The starting design is a 93-residue helical minibinder that rests its first and third helices against an XRE family transcriptional regulator from Clostridia. Every structure and binding outcome described here is computed, and none is measured.

Target sequence: MSIGANTRRLRIEAGLTQATLATQIGIGTSMLCQIERGTKTLTLPLAAEVARVLDCSIYDLLDEEVSKCKTA

Starting design: SDGETEEEREDAERVKRRVDRRIQAFARLAIRNLESDATDRLIRMGRRLQRDLRRELRSVRSRRARRRLRRMVDDIMDDNIRFLQEILRRQRQ

This is the structural model for those sequences.
Amino acid sequence: MSIGANTRRLRIEAGLTQATLATQIGIGTSMLCQIERGTKTLTLPLAAEVARVLDCSIYDLLDEEVSKCKTA
Amino acid sequence: SDGETEEEREDAERVKRRVDRRIQAFARLAIRNLESDATDRLIRMGRRLQRDLRRELRSVRSRRARRRLRRMVDDIMDDNIRFLQEILRRQRQ
């Protein structure tokens, strides 16, 4: 379970394409694709931007269990 | 490409995966502990991690791969540490 994989899941749940999220956090679509696949590591400042754009807590990127998602 | 054999590429990728996992573990720890008391400690831990990763990269045989990975580590860790430093600065104001 990587932060990148959690980013992909949360993005999809928010109904955003990779292109749209990438634009909103100020990076290229290719870079976001690599981050979500785990071939590039997501930095803390970018993680904060992802949380802001997706209107979720930065802690949601850590995604632990289903019960945590229910109580978020 | 010139200077890297298939075996050297595979070795560099194994090291990269280990490095990525350690950086991600640090990011997880940082996210869990975004408090004033923890921020200074996180910065010190991040700097130590960066030094340790630079040392680990010395085992990468290909000079080109080593330089590429060193830049990656430094770019990521510099961003992470700057982010934490900004948080700490605001907490102390």

The binder's Ala30, Ile31, Phe83 and Leu84 gather around the target's Leu44, while its Asn80 hydrogen bonds to that leucine's backbone. Ile31 also reaches the target's Ile58, Tyr59 and Leu62. Along helix 1, Lys16 and Asp20 hydrogen bond to the target loop carrying Thr39 and Thr41, and Gln24 and Arg28 meet the target's N-terminus. Each variant is built on the incumbent, the best design so far, and compared with it.

Changing leucine 84 to tryptophan, in helix 3, makes predicted binding much weaker. The leucine lies against the target's Leu44, but with tryptophan the complex can no longer be placed reliably. The large, rigid indole probably does not fit this close junction.

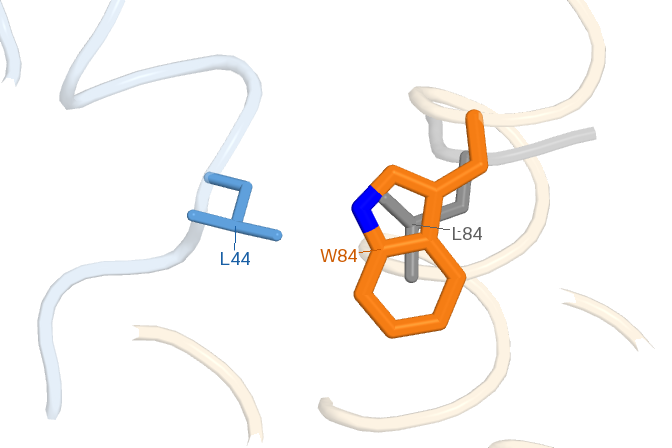
Leucine 84 to tryptophan beside the target's Leu44, with the old side chain in gray, the new one in orange and target residues in blue. Here and below, any dashes link polar atoms that lie close in one sampled model; the description keeps to bonds found in a majority of the models.

With alanine 27 changed to glycine in helix 1, predicted binding is about the same. Alanine only grazes the target's Ile3 and Leu44, and glycine keeps a faint contact with Leu44. The methyl group seems to contribute little.

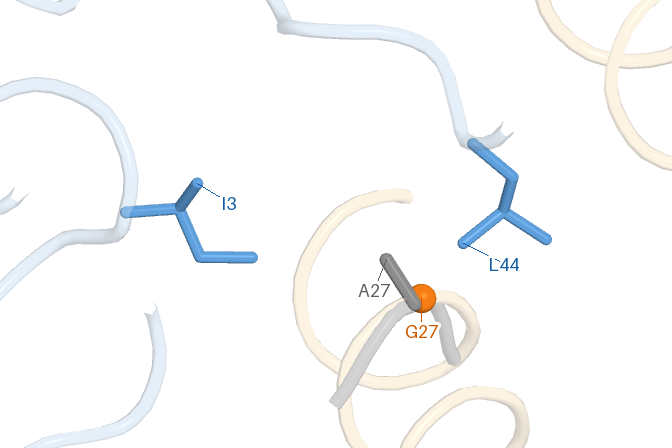
Alanine 27 to glycine, with the target's Ile3 and Leu44.

The variant with phenylalanine 83 changed to glutamine is expected to be a much weaker binder. From helix 3, the ring covers the target's Leu44, Pro45 and Ala48, whereas glutamine yields no dependable binding arrangement. A flexible, polar amide is likely a poor cover for this nonpolar patch.

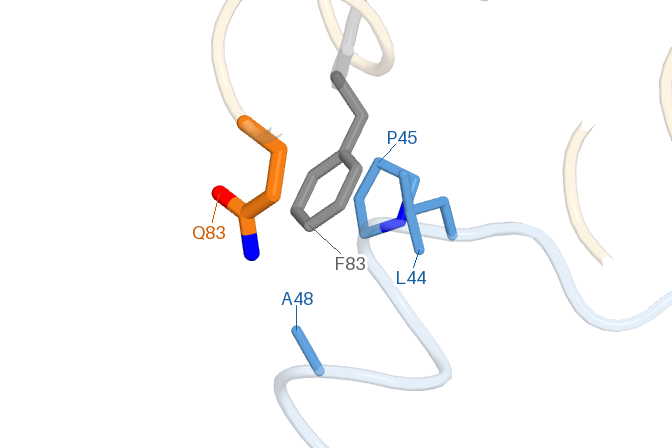
Phenylalanine 83 to glutamine, with the target's Leu44, Pro45 and Ala48.

Changing glutamine 24 to arginine, in helix 1, puts the variant far behind in the prediction. Glutamine sits against the target's Ser2 and Ile3, while arginine leaves them and only brushes Gly38 and Thr41. The binder's Arg28 also loses its hydrogen bond to the backbone of the target's Met1. A longer, positive side chain appears to unsettle the hold on the N-terminus.

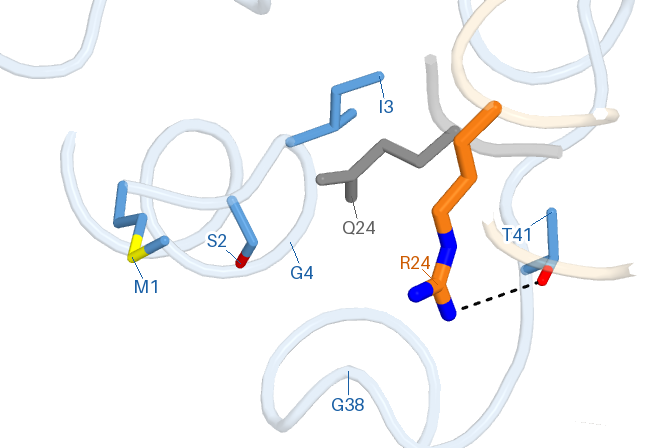
Glutamine 24 to arginine, with target residues including Met1, Ser2, Ile3, Gly38 and Thr41.

Changing leucine 34 to isoleucine, in the loop after helix 1, leaves predicted binding essentially level. Both side chains lean on the target's Ile58, so this nonpolar contact apparently accepts either branching pattern.

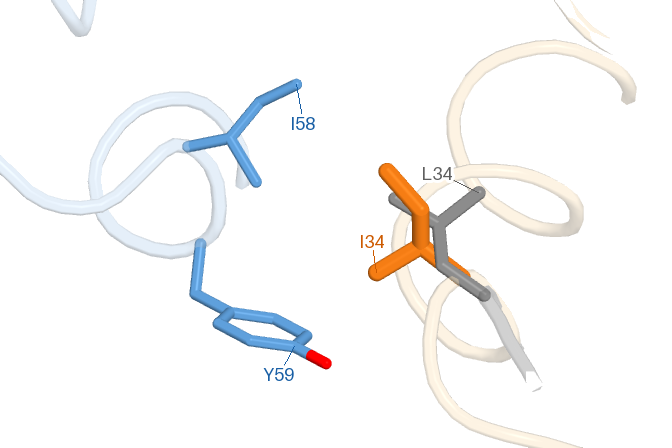
Leucine 34 to isoleucine, with the target's Ile58 and Tyr59.

When phenylalanine 83 is changed to leucine, predicted binding is far weaker. The ring's contacts with the target's Leu44, Pro45 and Ala48 give way to a complex whose arrangement is uncertain. Since leucine is also nonpolar, the patch seems to need the breadth or flatness of a ring as well.

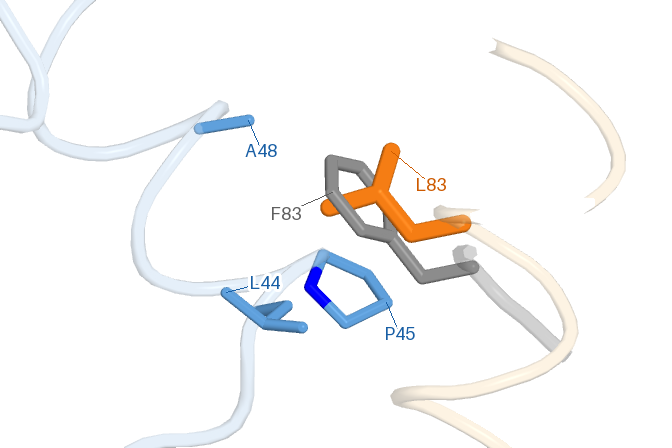
Phenylalanine 83 to leucine, with the target's Leu44, Pro45 and Ala48.

A change of alanine 27 to glutamine comes out about even in the prediction. The longer side chain hydrogen bonds to the backbone of the target's Leu42 and settles against Leu44. However, the binder's Arg28 loses contact with the target's Ile3, as does its Ala30 with Leu44, so gains and losses may cancel.

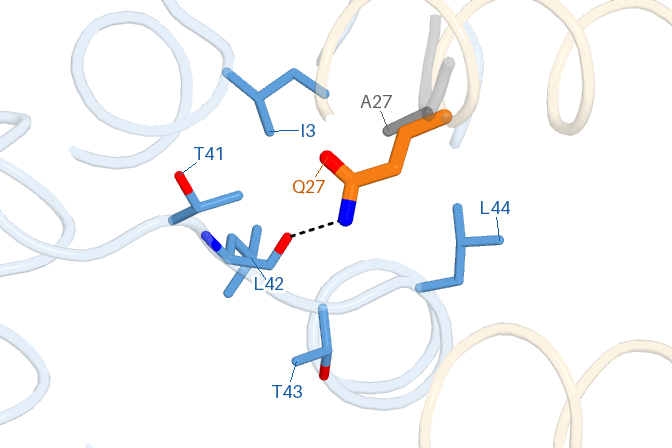
Alanine 27 to glutamine, with the target's Ile3, Thr41, Leu42, Thr43 and Leu44.

Changing arginine 71 to glutamine, in helix 3, has no clear effect on predicted binding. Neither residue makes lasting contact with the target. A salt bridge appears elsewhere, between the binder's Arg28 and the target's Glu64, without evident benefit. The starting design remains the incumbent.

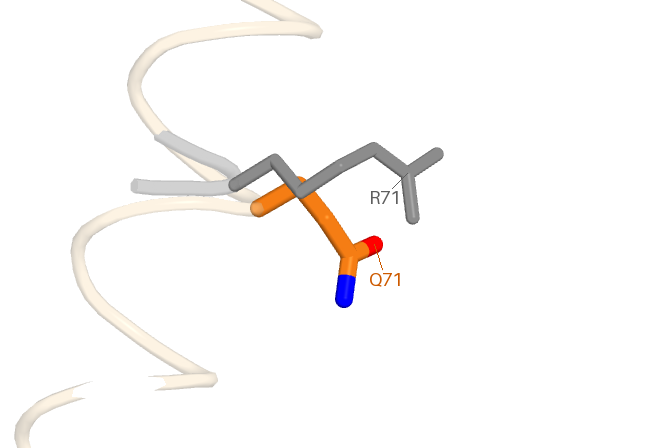
Arginine 71 to glutamine, with no target residue near enough to draw.

With aspartate 79 changed to alanine in helix 3, the design is expected to be a stronger binder. Aspartate lies against the target's Pro45 without a hydrogen bond or salt bridge, and alanine rests against Thr43 instead. The gain may come from no longer holding a carboxylate against a nonpolar ring, and alanine also suits a helix well. This variant becomes the incumbent.

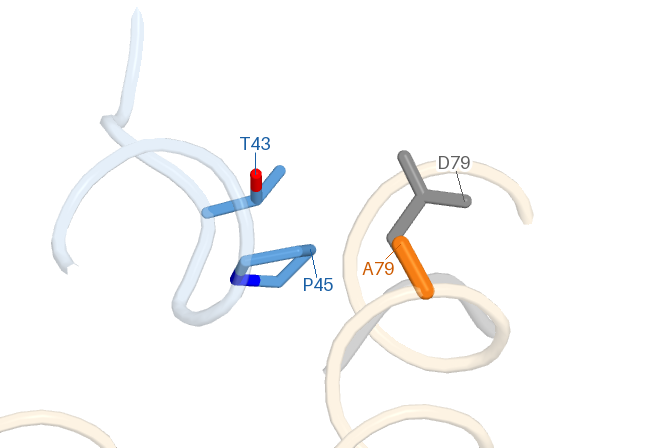
Aspartate 79 to alanine, with the target's Thr43 and Pro45.

Changing alanine 27 to glutamine, now alongside Ala79, leaves predicted binding about where it was. Glutamine again bonds to the backbone of the target's Leu42 and contacts Leu44, and the binder's Ala79 picks up Pro45. Meanwhile its Gln24 lets go of the target's Ser2 and Ile3, and its Arg28 of Ile3. In both backgrounds, the added hydrogen bond comes with lost contacts nearby.

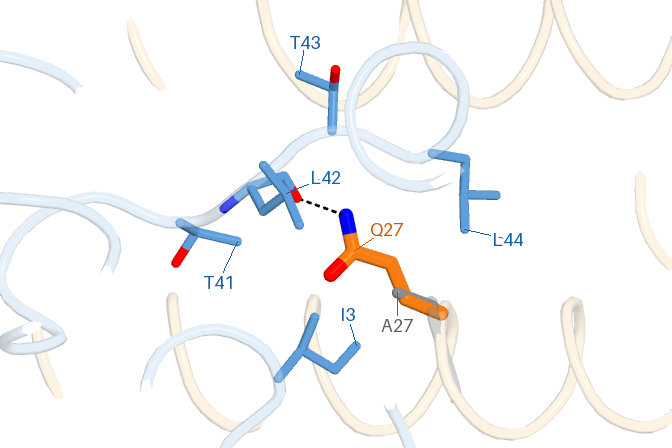
Alanine 27 to glutamine in the Ala79 design, with the target's Ile3, Thr41, Leu42, Thr43 and Leu44.

The variant with asparagine 80 changed to aspartate, in helix 3, is expected to bind about as well as the incumbent. Both residues touch the target's Leu44 and hydrogen bond to its backbone, plausibly through a side-chain oxygen that each can offer. The binder's Arg32 slips off the target's Leu62 at no apparent cost.

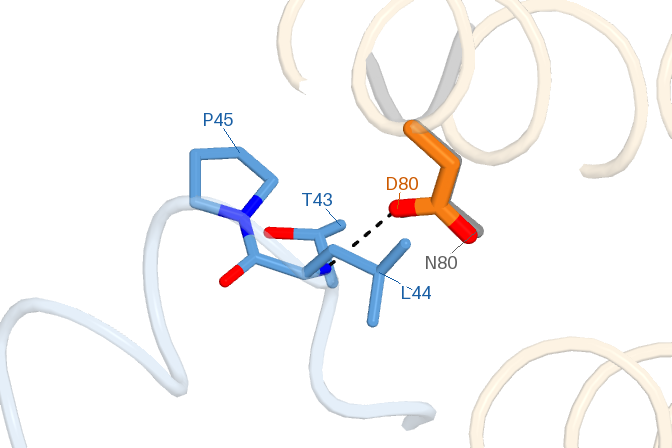
Asparagine 80 to aspartate, with the target's Thr43, Leu44 and Pro45.

Changing phenylalanine 83 to histidine makes predicted binding weaker. The smaller, more polar ring still meets the target's Leu44 and Pro45 but no longer reaches Ala48. The setback is milder than with glutamine or leucine, which suggests that a flat ring matters, although those changes were made before Ala79 was present.

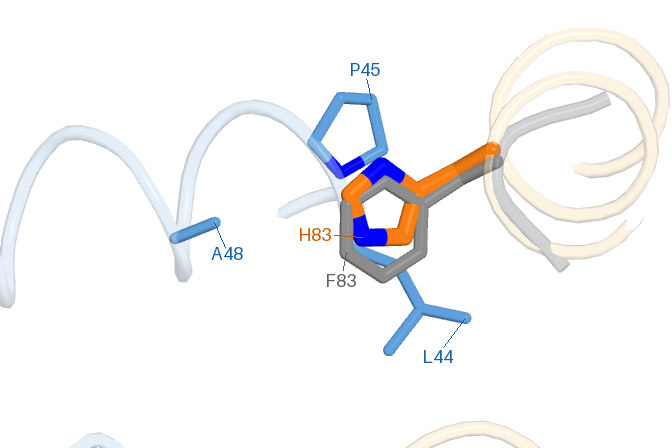
Phenylalanine 83 to histidine, with the target's Leu44, Pro45 and Ala48.

With lysine 16 changed to phenylalanine in helix 1, the variant comes out far behind in the prediction. Lysine hydrogen bonds to the backbone of the target's Thr39, whereas phenylalanine can only lie against that residue. The binder's Gln24 also loses the target's Ile3. This loop probably favors a hydrogen bond donor over added nonpolar bulk.

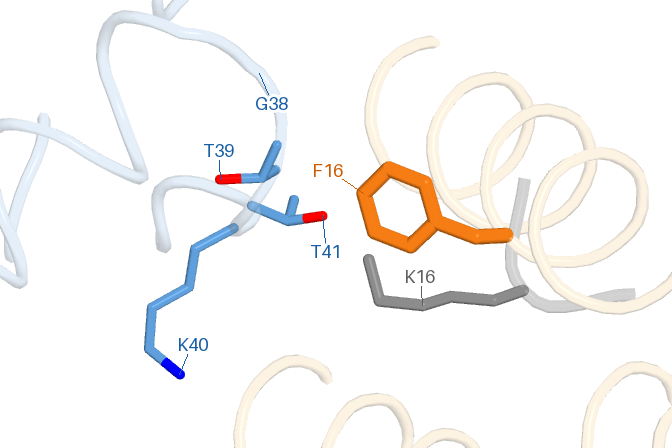
Lysine 16 to phenylalanine, with the target's Gly38, Thr39, Lys40 and Thr41.

Changing glutamine 24 to glutamate makes predicted binding stronger. Glutamate keeps the contacts with the target's Ser2 and Ile3 and adds a hydrogen bond to the Ile3 backbone, while the binder's Ala79 gains contact with Pro45. Ile3 lies at the start of a target helix, where exposed backbone NH groups and a partial positive charge tend to welcome a carboxylate. That could explain both this gain and the loss with arginine. The variant, carrying Glu24 and Ala79, becomes the incumbent.

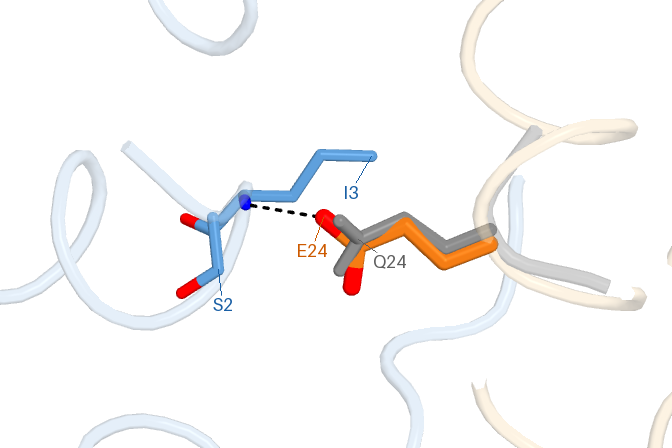
Glutamine 24 to glutamate, with the target's Ser2 and Ile3.

When asparagine 80 is changed to aspartate in this new incumbent, predicted binding is much the same. The contact and backbone hydrogen bond with the target's Leu44 persist, though the binder's Ala79 loses Pro45. Either the amide or the acid seems able to serve here, and Asn80 stays.

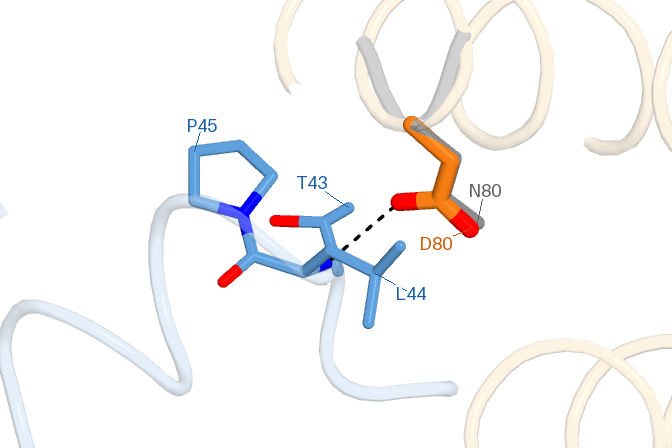
Asparagine 80 to aspartate in the Glu24 design, with the target's Thr43, Leu44 and Pro45.

Changing isoleucine 87 to valine, farther along helix 3, comes out level in the prediction. Neither side chain engages the target consistently, which likely explains why the shorter one goes unnoticed.

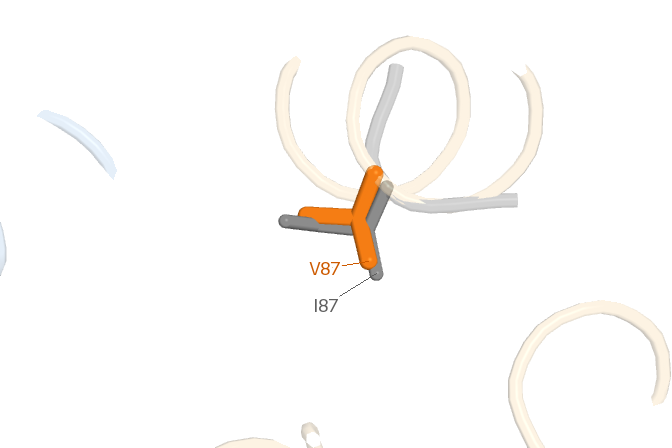
Isoleucine 87 to valine, with no target residue near enough to draw.

The best design overall carries two changes, aspartate 79 to alanine and glutamine 24 to glutamate. It is expected to be a much stronger binder than the starting design, and its interface is predicted with confidence.

Final design: SDGETEEEREDAERVKRRVDRRIEAFARLAIRNLESDATDRLIRMGRRLQRDLRRELRSVRSRRARRRLRRMVDDIMDANIRFLQEILRRQRQ

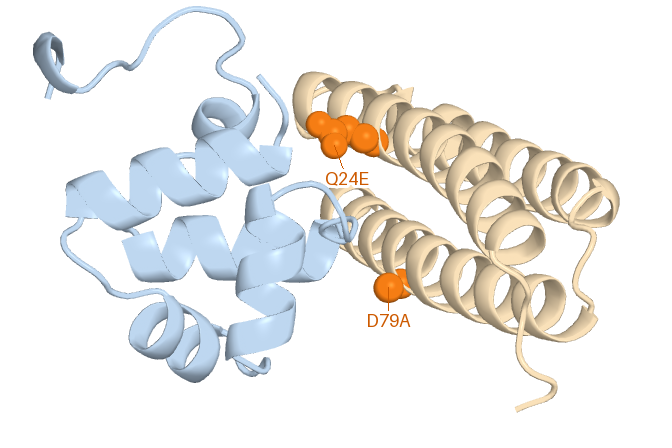
The whole final complex, with the target in pale blue, the binder in pale orange and the changed side chains, Glu24 and Ala79, as orange spheres.

The predictions favor a binder that encloses the target's Leu44 and neighboring nonpolar surface with well-fitted side chains. Binder position 83 does best with phenylalanine, spanning the target's Leu44, Pro45 and Ala48, and position 84 prefers leucine to tryptophan. Beside them, position 79 favors a small, uncharged alanine over aspartate, and position 80 takes asparagine or aspartate to bond with the Leu44 backbone. The binder's Ile31 extends the nonpolar contact to the target's Ile58, Tyr59 and Leu62, though it was never varied.

Around this patch, the predictions favor polar partners for the target's backbone: glutamate at binder position 24 for Ile3, and lysine at 16 for Thr39. The binder's Asp20 and Arg28 keep their hydrogen bonds in the final design but are likewise untested. Positions 27, 34, 71 and 87 tolerate the changes tried without gaining from them. The predictions argue against glutamine, leucine or histidine at 83, indole bulk at 84, arginine's positive charge at 24, and trading the hydrogen bond donor at 16 for a nonpolar ring.